Redesigning an antibody against a head-tail adaptor protein

Target, a bacterial head-tail adaptor protein: MYYLRPGNLYKDFVIEPLMAEKSTTGRAATKYDTESRQLLRGVLSDASPEVIERFSQNAHPVTHQIVQRGKPKAKDGDRLILENRAYYVEGVDPLGNLGLYTLYYVQQREDTHNGN

Starting antibody, with VH and VL each numbered sequentially: VH: EVQLQESGPSLVKPSQTLSLTCSVTGDSDKKKLYSWIRKFPGNKLEYMGYILSSGETVYHPSLKSRISITRDTSKNQYYLQLNSVTTEDTATYYCARGTRGYWGQGTSVTVSS VL: DIVLTQSPATLSVTPGDSVSLSCRASQSVENFLHWYQQKSHESPRLLIKYADELVSGIPSRFSGSGSGTDFTLSINSVETEDFGMYFCQQDWSIYLTFGGGTKLEIK

This is the structural model for those sequences.
């Protein structure tokens, strides 16, 4: 369950780019680049029912939205870390013609932390 | 091959500002962040903060009021300032490339009157 | 902060023994858990990255395992040069943290 309070507007997310990284066997593996981090200041909110329905046909349902000022800093497939939570970018909407705001559609994944 | 060398004073008096320099050679990939880490007496390690390739910084909240990490990209140098030091800031200070990358040799700093 | 709890704090062994060092995270860090060795008067040296990937140049007697919250560094047949401090470290979170360390010492 997500909690949003009035006046709690901007949060600092770190962007971790999606990358392919070879394992020791030479096979590609999906990883996120924690050493080439960038910052994203954004406002996090629960996804609206309209947004949830729009993405309902996707492999990865959207749970939240993030609004950023300016042009997109993150792209589809990137991971955004807020403190100890991860949000996976499922869609990017560069609202407005002049790059004033960007809307990210993201999934916060429920995961078992004991490797299951 | 990337090489890092810390430099700065070995003795700083309480209430002064600790200023350290990390000189970097051989870094052909400028996308990685640079970190400052310190080791206290008693072998406790602390990430102090890091500076991103964009120049933006992330600081540990316990240090945020006193710390500044900056850089000069033309000199390949990264700087740590820690204001208002106390004896509890006595430590060996390291710079590192990335979050788990190659570390400098470290520089020992004692805060004492 | 993600707290990394290492145990035991001190491990006294004879060269030739095989040992395991534990690191437990306060929340899942997936496989973003790395192991370091630090000998006296040296900088920390990365041994294992991503929980189980041996770093080039590190002897094969070192190995890592685990994921999520529970991680193990194993040393098969400890050698005299292996004594020193061992730290786990995570880079999953925005704030990077180390474990408290395990001192491996000669019995």
């Amino acid at each position: 369950m997500y909690y949003l309070r009035p006046g709690n507007l901007y949060k600092d997310f770190v962007i971790e780019p999606l990358m392919a990284e070879k394992s020791t066997t030479g096979r590609a593996a999906t990883k996120y680049d924690t050493e080439s981090r960038q910052l994203l200041r954004g406002v996090l909110s629960d996804a609206s029912p309209e947004v949830i329905e729009r993405f309902s046909q996707n492999a990865h349902p959207v749970t939240h939205q993030i609004v950023q000022r300016g042009k997109p800093k993150a792209k589809d497939g990137d991971r955004l870390i807020l403190e100890n939570r991860a949000y996976y970018v499922e869609g990017v909407d560069p609202l407005g013609n002049l790059g004033l705001y960007t809307l990210y559609y993201v999934q916060q994944r429920e995961d078992t932390h004991n490797g299951n | 091959e990337v090489q890092l060398q810390e430099s700065g004073p070995s003795l700083v008096k309480p209430s002064q500002t600790l200023s350290l320099t990390c000189s970097v050679t051989g870094d052909s990939d400028k996308k990685k962040l640079y970190s400052w880490i310190r080791k206290f007496p008693g072998n406790k390690l602390e990430y102090m903060g890091y500076i991103l390739s964009s120049g933006e910084t992330v600081y540990h909240p316990s240090l945020k009021s006193r710390i500044s990490i900056t850089r000069d990209t033309s000199k390949n140098q990264y700087y740590l300032q820690l204001n208002s030091v106390t004896t509890e800031d006595t430590a060996t200070y390291y710079c590192a490339r990335g979050t788990r990358g190659y570390w400098g040799q470290g520089t020992s700093v004692t805060v004492s009157s | 902060d993600i707290v990394l709890t290492q145990s035991p704090a001190t491990l006294s062994v004879t060269p030739g023994d095989s040992v395991s060092l534990s690191c437990r995270a306060s929340q899942s860090v997936e496989n973003f858990l790395h192991w370091y060795q630090q000998k006296s008067h040296e900088s920390p040296r990365l041994l294992i990255k991503y929980a189980d990937e041996l770093v080039s140049g590190i002897p094969s007697r070192f190995s890592g395992s685990g994921s999520g919250t529970d991680f193990t560094l194993s040393i098969n047949s400890v050698e005299t040069e292996d004594f020193g401090m061992y730290f786990c470290q995570q880079d999953w979170s925005i704030y990077l943290t180390f474990g408290g360390g395990t001192k491996l010492e000669i019995k």

Every structure and binding effect described here is predicted, and none is measured.

1. How do VH p.Leu33Phe, VH p.Leu52Phe and VL p.Tyr50Ser change binding? VH Leu33 lies against target Glu35 and Arg37, VH Leu52 against Arg37, Gln38 and Leu39, and VL Tyr50 against Lys31. Together they plainly erode predicted binding. Both rings keep those neighbors, but VL Ser50 loses Lys31. Target Glu35 loses its backbone hydrogen bond with VH residue 33 and its salt bridge with VH Lys32, which may explain the decline.

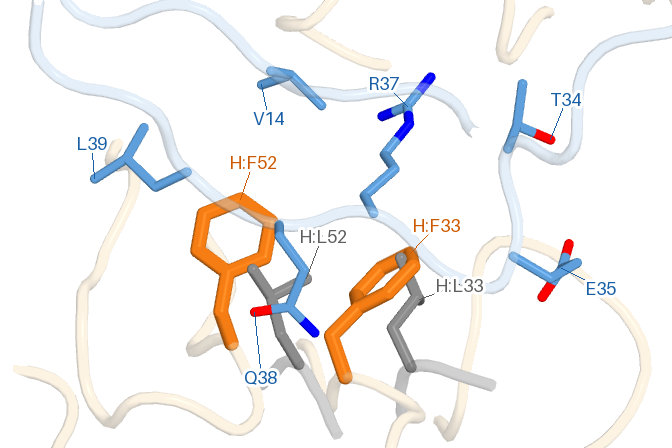
VH p.Leu52Phe and p.Leu33Phe near target Glu35, Arg37 and Leu39, with old side chains gray, new ones orange and target residues blue. The close-ups each come from a single predicted structure, whose polar contacts are dashed; the text counts only contacts that most of the models share.

2. Should we expect VH p.Leu52Tyr alone, against target Arg37, Gln38 and Leu39, to boost binding? No, expect a steep decline. No reliable bound structure emerges, so crowding by the larger ring is only a guess.

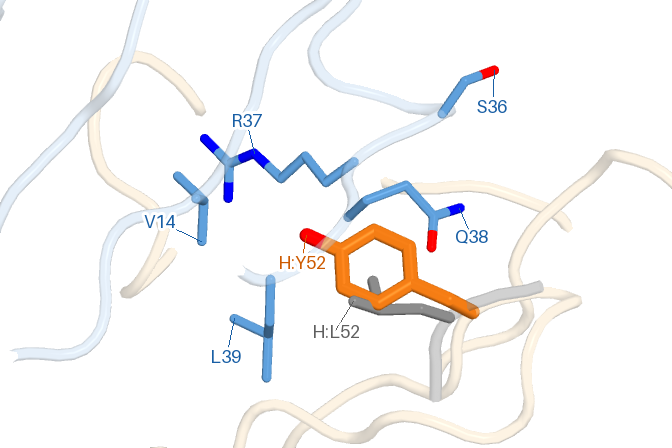
VH p.Leu52Tyr laid onto the earlier design's pose, beside target Arg37, Gln38 and Leu39.

3. What follows from VH p.Leu52Thr with VH p.Ser54Asn, whose serine has no stable target contact? Probably stronger engagement, and the pair becomes the best design so far. Thr52 keeps target Arg37 and Gln38, Asn54 hydrogen-bonds to Gln38, and VH Glu56 gains a bond to the Leu39 backbone. Smaller and polar side chains may suit this stretch, though neither substitution is tested alone.

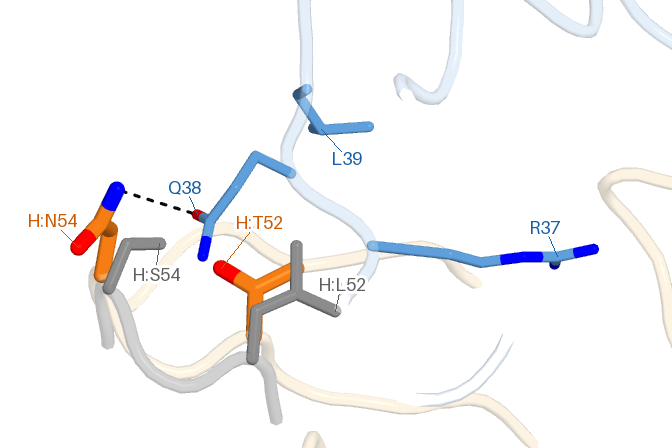
VH p.Leu52Thr and p.Ser54Asn beside target Arg37, Gln38 and Leu39.

4. Is VL p.Ile94Ala worth making, when the isoleucine touches target Val14 and Glu83 and its backbone bonds to Arg37 and Glu83? Probably, yes. A gain in binding is predicted, and it is carried forward. Ala94 gives up Val14 and Arg37 but keeps the Glu83 backbone bond, while VL Tyr95 now rests on Glu83. Less bulk may let the loop settle better.

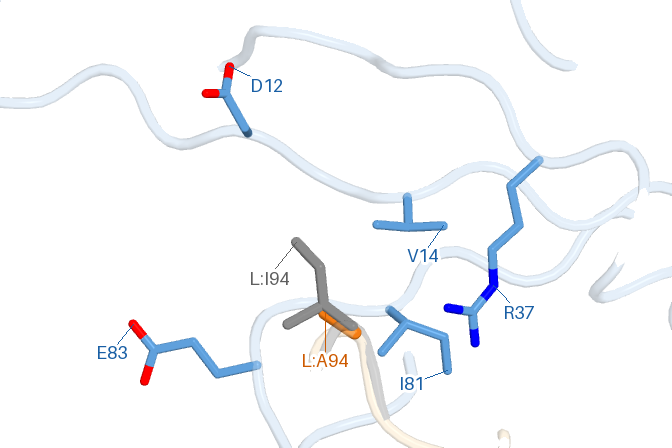
VL p.Ile94Ala near target Val14, Arg37 and Glu83.

5. If the binder carried VL p.Glu30Tyr, p.Phe32Tyr and p.Trp92Phe, would binding get stronger? Glu30 forms a salt bridge with target Arg79, Phe32 touches Tyr32, Thr34 and Arg79, and Trp92 covers Asn84 through Ala86. Yes, it is predicted to strengthen, and all three stay. VL Tyr30 reaches the target's tail at Thr112 and Asn114 through Asn116, VL Tyr32 hydrogen-bonds to the backbone of target Tyr32, and VL Phe92 sits on Arg79, Ile81 and Ala86. Together these plausibly outweigh the lost salt bridge.

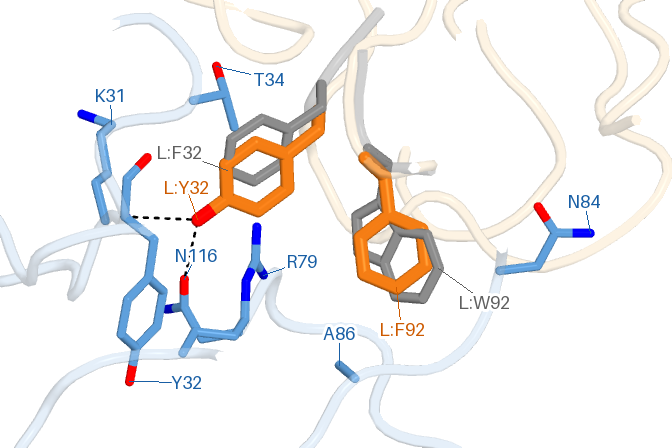
VL p.Trp92Phe and p.Phe32Tyr near target Tyr32, Thr34, Arg79 and Ala86.

6. What does VH p.Glu56Ser do to binding, given that the glutamate bonds to the target's Leu39 backbone and pairs with Lys73? It leaves predicted binding about as is, and is not kept. Ser56 still touches Leu39 but loses both polar links, suggesting they add little.

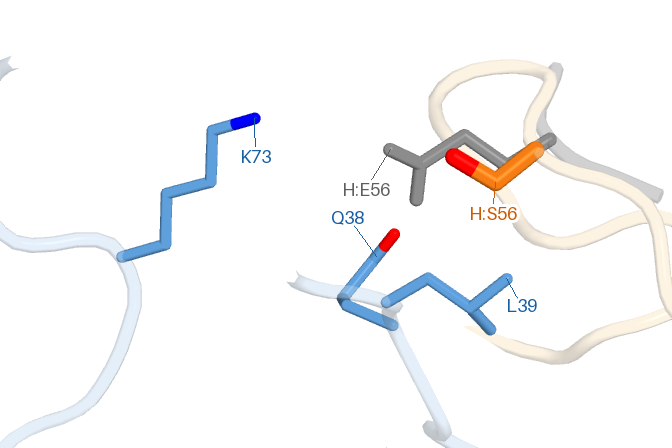
VH p.Glu56Ser beside target Leu39 and Lys73.

7. Should we expect a boost from VL p.Ser28Asp, p.Tyr30Leu and p.Phe92Ile? Ser28 grazes target Thr112, Tyr30 lies along the tail, and Phe92 covers Arg79, Ile81 and Ala86. No, expect a large decline. Asp28 meets target His113 and Leu30 shifts to Asp111, while Ile92 only brushes the surface. Losing the broad faces of the rings is a likely cause.

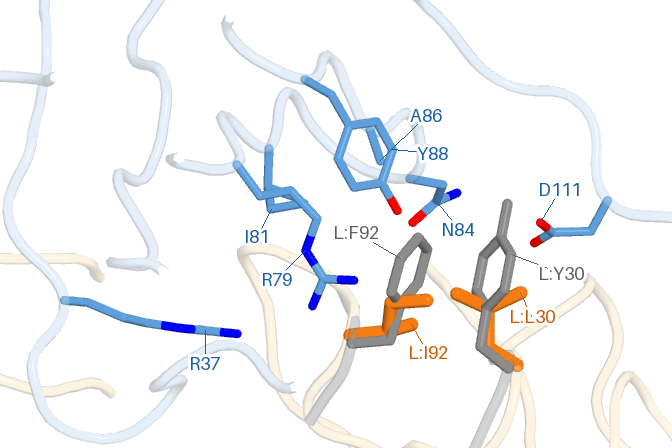
VL p.Phe92Ile and p.Tyr30Leu near target Arg79, Ile81, Ala86 and Asp111.

8. What is the consequence of VL p.Phe92Met alone, replacing the ring on target Arg79, Ile81 and Ala86? Probably weaker engagement. Methionine makes only glancing contacts, and the backbone bond to target Arg37 disappears. Hydrophobicity seems insufficient here without a ring's shape.

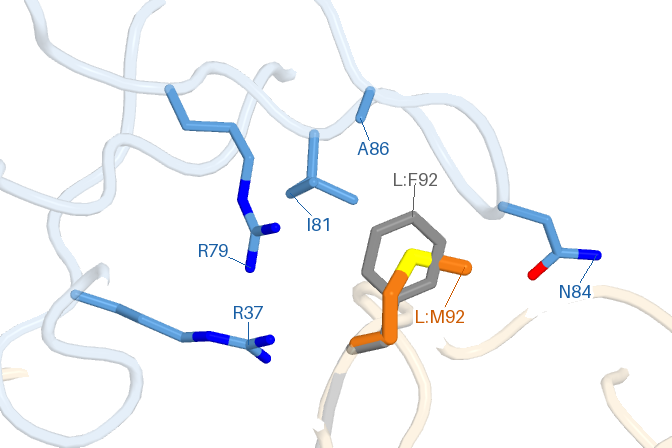
VL p.Phe92Met near target Arg37, Arg79, Ile81 and Ala86.

9. Are VH p.Arg97Gly and VL p.Tyr32Phe worth making? The arginine skims target Glu35, and the tyrosine bonds to the target's Tyr32 backbone and touches Thr34 and Arg79. Probably not, as binding is predicted to fall. The ring keeps its neighbors but loses the hydrogen bond, and VH Thr99 no longer presses against Glu35. Either the missing hydroxyl or a loop loosened by glycine could be responsible.

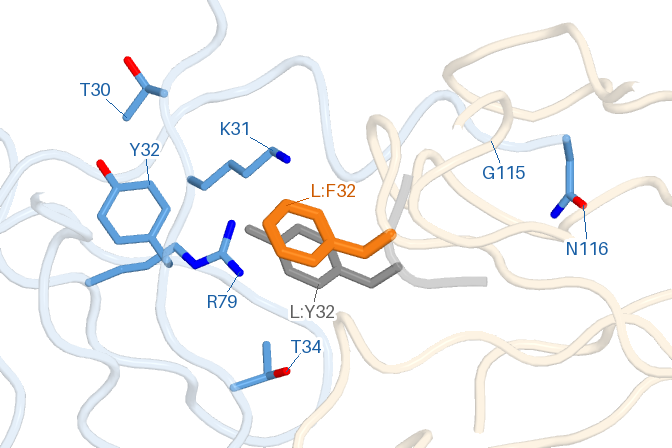
VL p.Tyr32Phe beside target Tyr32, Thr34 and Arg79.

10. If the binder carried VL p.Glu53Trp, replacing a salt-bridge partner of target Lys31, would binding get stronger? No, predicted binding stays about the same, and Glu53 remains. Tryptophan spreads over target Glu21 through Ser23, Ala29 and Lys31, and VL Lys49 and Tyr50 engage Glu21. These gains may merely offset the lost charge pair.

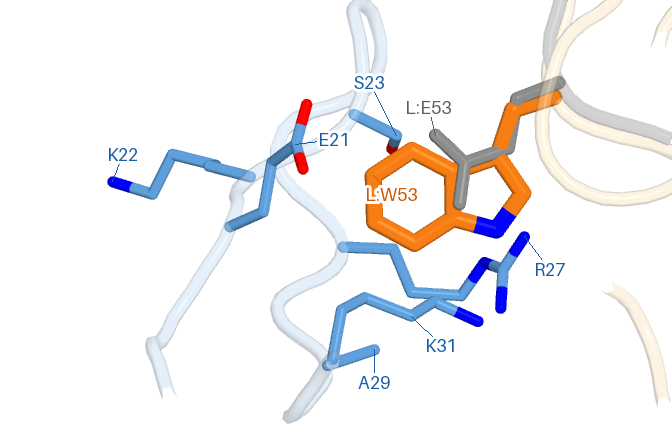
VL p.Glu53Trp near target Glu21, Lys22, Ser23, Ala29 and Lys31.

11. How do VL p.Asp91Ile and p.Tyr95Val change binding, when Asp91 hydrogen-bonds to target Thr34 and Tyr95 leans on Glu83? They plainly erode predicted binding. Ile91 touches Thr34 without bonding to it, and Val95 loses Glu83. VH Lys32 and Arg100 also lose links to target Glu35 and Thr34, so the damage may spread through a shared polar network.

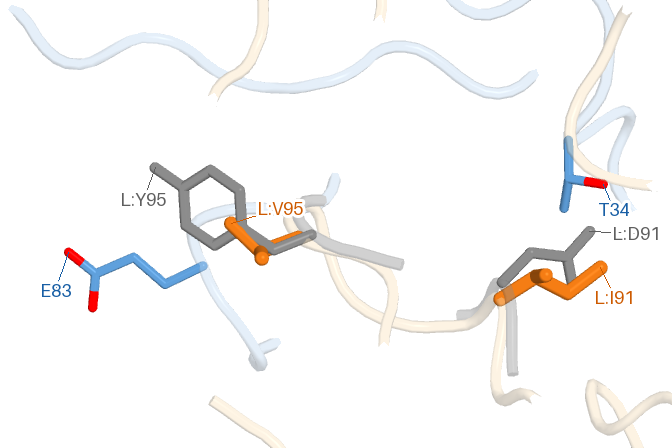
VL p.Asp91Ile and p.Tyr95Val with target Thr34 and Glu83.

12. Should we expect VH p.Ser53Lys, VL p.Tyr50Asn and VL p.Ser93Arg to boost binding? VH Ser53 bonds to target Gln38, VL Tyr50 touches Lys31, and VL Ser93 bonds to Arg37, Glu83 and Asn84. No, expect a severe decline. The complex cannot be modelled with confidence, so contacts offer no explanation, though long, positive side chains may fit poorly where serines sat.

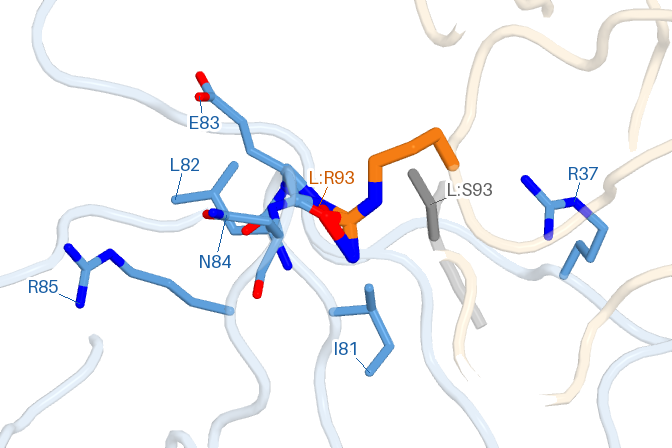
VL p.Ser93Arg near target Arg37, Glu83 and Asn84.

13. What follows from VL p.Tyr32Asp, replacing the ring that touches target Thr34 and Arg79 and bonds to the target's Tyr32 backbone? Probably no real change in engagement, so the tyrosine stays. Aspartate forms a salt bridge with Arg79, and VL Asn31 bonds to the target's Thr30 backbone. Polar contacts apparently compensate for the ring.

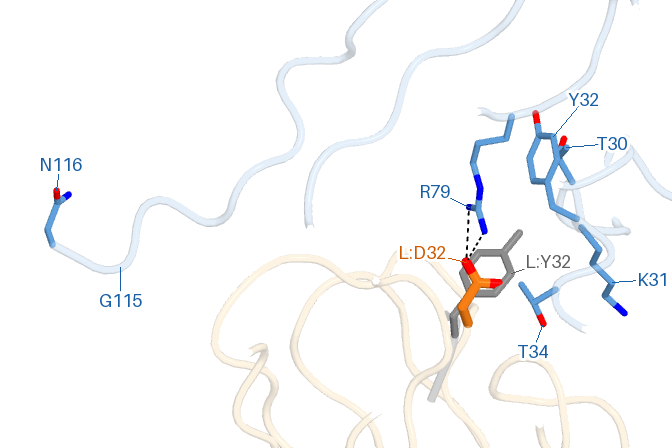
VL p.Tyr32Asp beside target Thr30, Tyr32, Thr34 and Arg79.

14. Is it worth combining VH p.Tyr50Glu, VL p.Tyr32Leu and VL p.Phe92His? VH Tyr50 lies on and bonds to target Arg37, while both VL rings touch Arg79. Probably not, since binding is predicted to fall sharply. Glu50 pairs with Arg37 and His92 bonds to Arg79, but Leu32 hardly reaches the target, and backbone bonds to Glu35, Arg37 and Glu83 are lost. The new polar links seem a poor exchange.

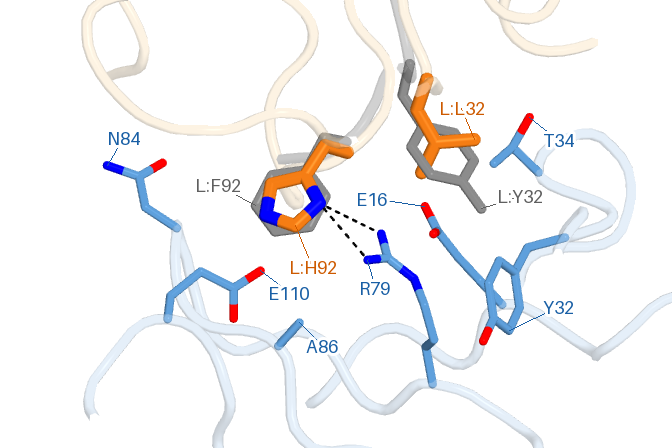
VL p.Phe92His and p.Tyr32Leu near target Glu16, Thr34, Arg79 and Ala86.

15. If the binder carried VH p.Thr52Leu, VH p.Asn54Ser and VL p.Ala94Thr, would binding get stronger? The two VH residues meet target Gln38, and Ala94 meets Glu83. No, it is predicted to stay about the same, and none is kept. Leu52 regains target Leu39, Ser54 bonds to Gln38, and Thr94 adds Val14 and another bond to the Glu83 backbone. Threonine may offset the undoing of trial 3, but these effects cannot be separated.

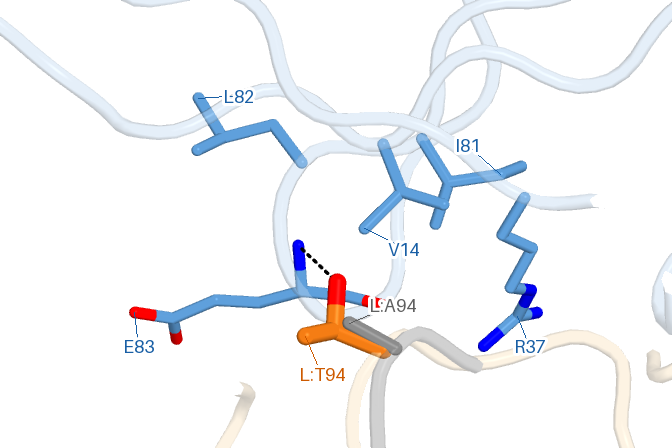
VL p.Ala94Thr near target Val14 and Glu83.

16. How do VH p.Glu56Met, VH p.Arg100Lys and VL p.Phe92Gln change binding? Glu56 engages target Leu39 and Lys73, Arg100 holds Thr34 and Glu35, and Phe92 covers Arg79, Ile81 and Ala86. They greatly erode predicted binding. Met56 keeps only its touch on Leu39, Lys100 holds Glu35 but loses Thr34, and Gln92 just bonds to Arg79. Trial 8 makes the lost ring a suspect, though lysine may contribute.

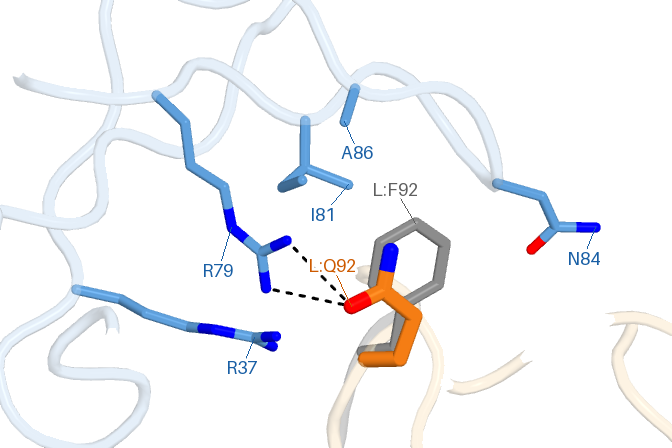
VL p.Phe92Gln near target Arg79, Ile81 and Ala86.

The best design overall comes from trial 5 and is predicted to bind far better than the start, with a confidently modelled interface. It carries VH p.Leu52Thr and p.Ser54Asn, plus VL p.Glu30Tyr, p.Phe32Tyr, p.Trp92Phe and p.Ile94Ala.

Final design: VH: EVQLQESGPSLVKPSQTLSLTCSVTGDSDKKKLYSWIRKFPGNKLEYMGYITSNGETVYHPSLKSRISITRDTSKNQYYLQLNSVTTEDTATYYCARGTRGYWGQGTSVTVSS VL: DIVLTQSPATLSVTPGDSVSLSCRASQSVYNYLHWYQQKSHESPRLLIKYADELVSGIPSRFSGSGSGTDFTLSINSVETEDFGMYFCQQDFSAYLTFGGGTKLEIK

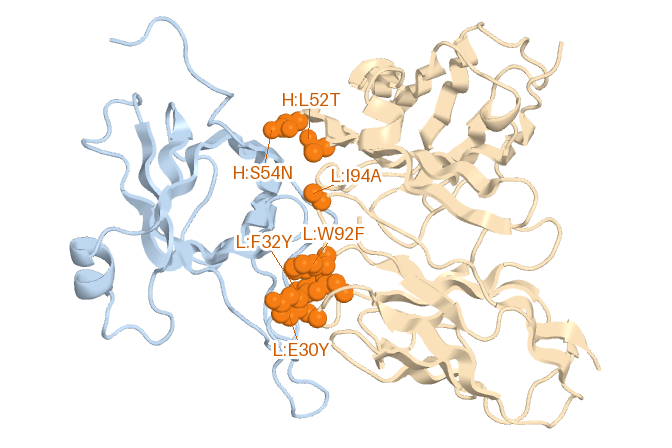
The final complex, target pale blue and binder pale orange, with side chains that differ from the start as orange spheres.

The predictions favor a polar grip on the target's Thr34 to Gln38 stretch: positive VH Lys32 and Arg100 at Glu35, VL Asp91 at Thr34, VH Tyr50 on Arg37, and small polar VH residues at Gln38. They favor phenylalanine at VL 92 over target Arg79, Ile81 and Ala86, tyrosine at VL 30 along the tail, tyrosine or aspartate at VL 32, and small residues at VL 93 and 94 beside target Glu83. Several of these preferences rest on combined substitutions.

The salt bridges at VH 56 and VL 53 look replaceable. The predictions argue against rings at VH 52, aliphatic or polar replacements for VL Phe92, and combinations that loosen the hold on target Thr34 and Glu35.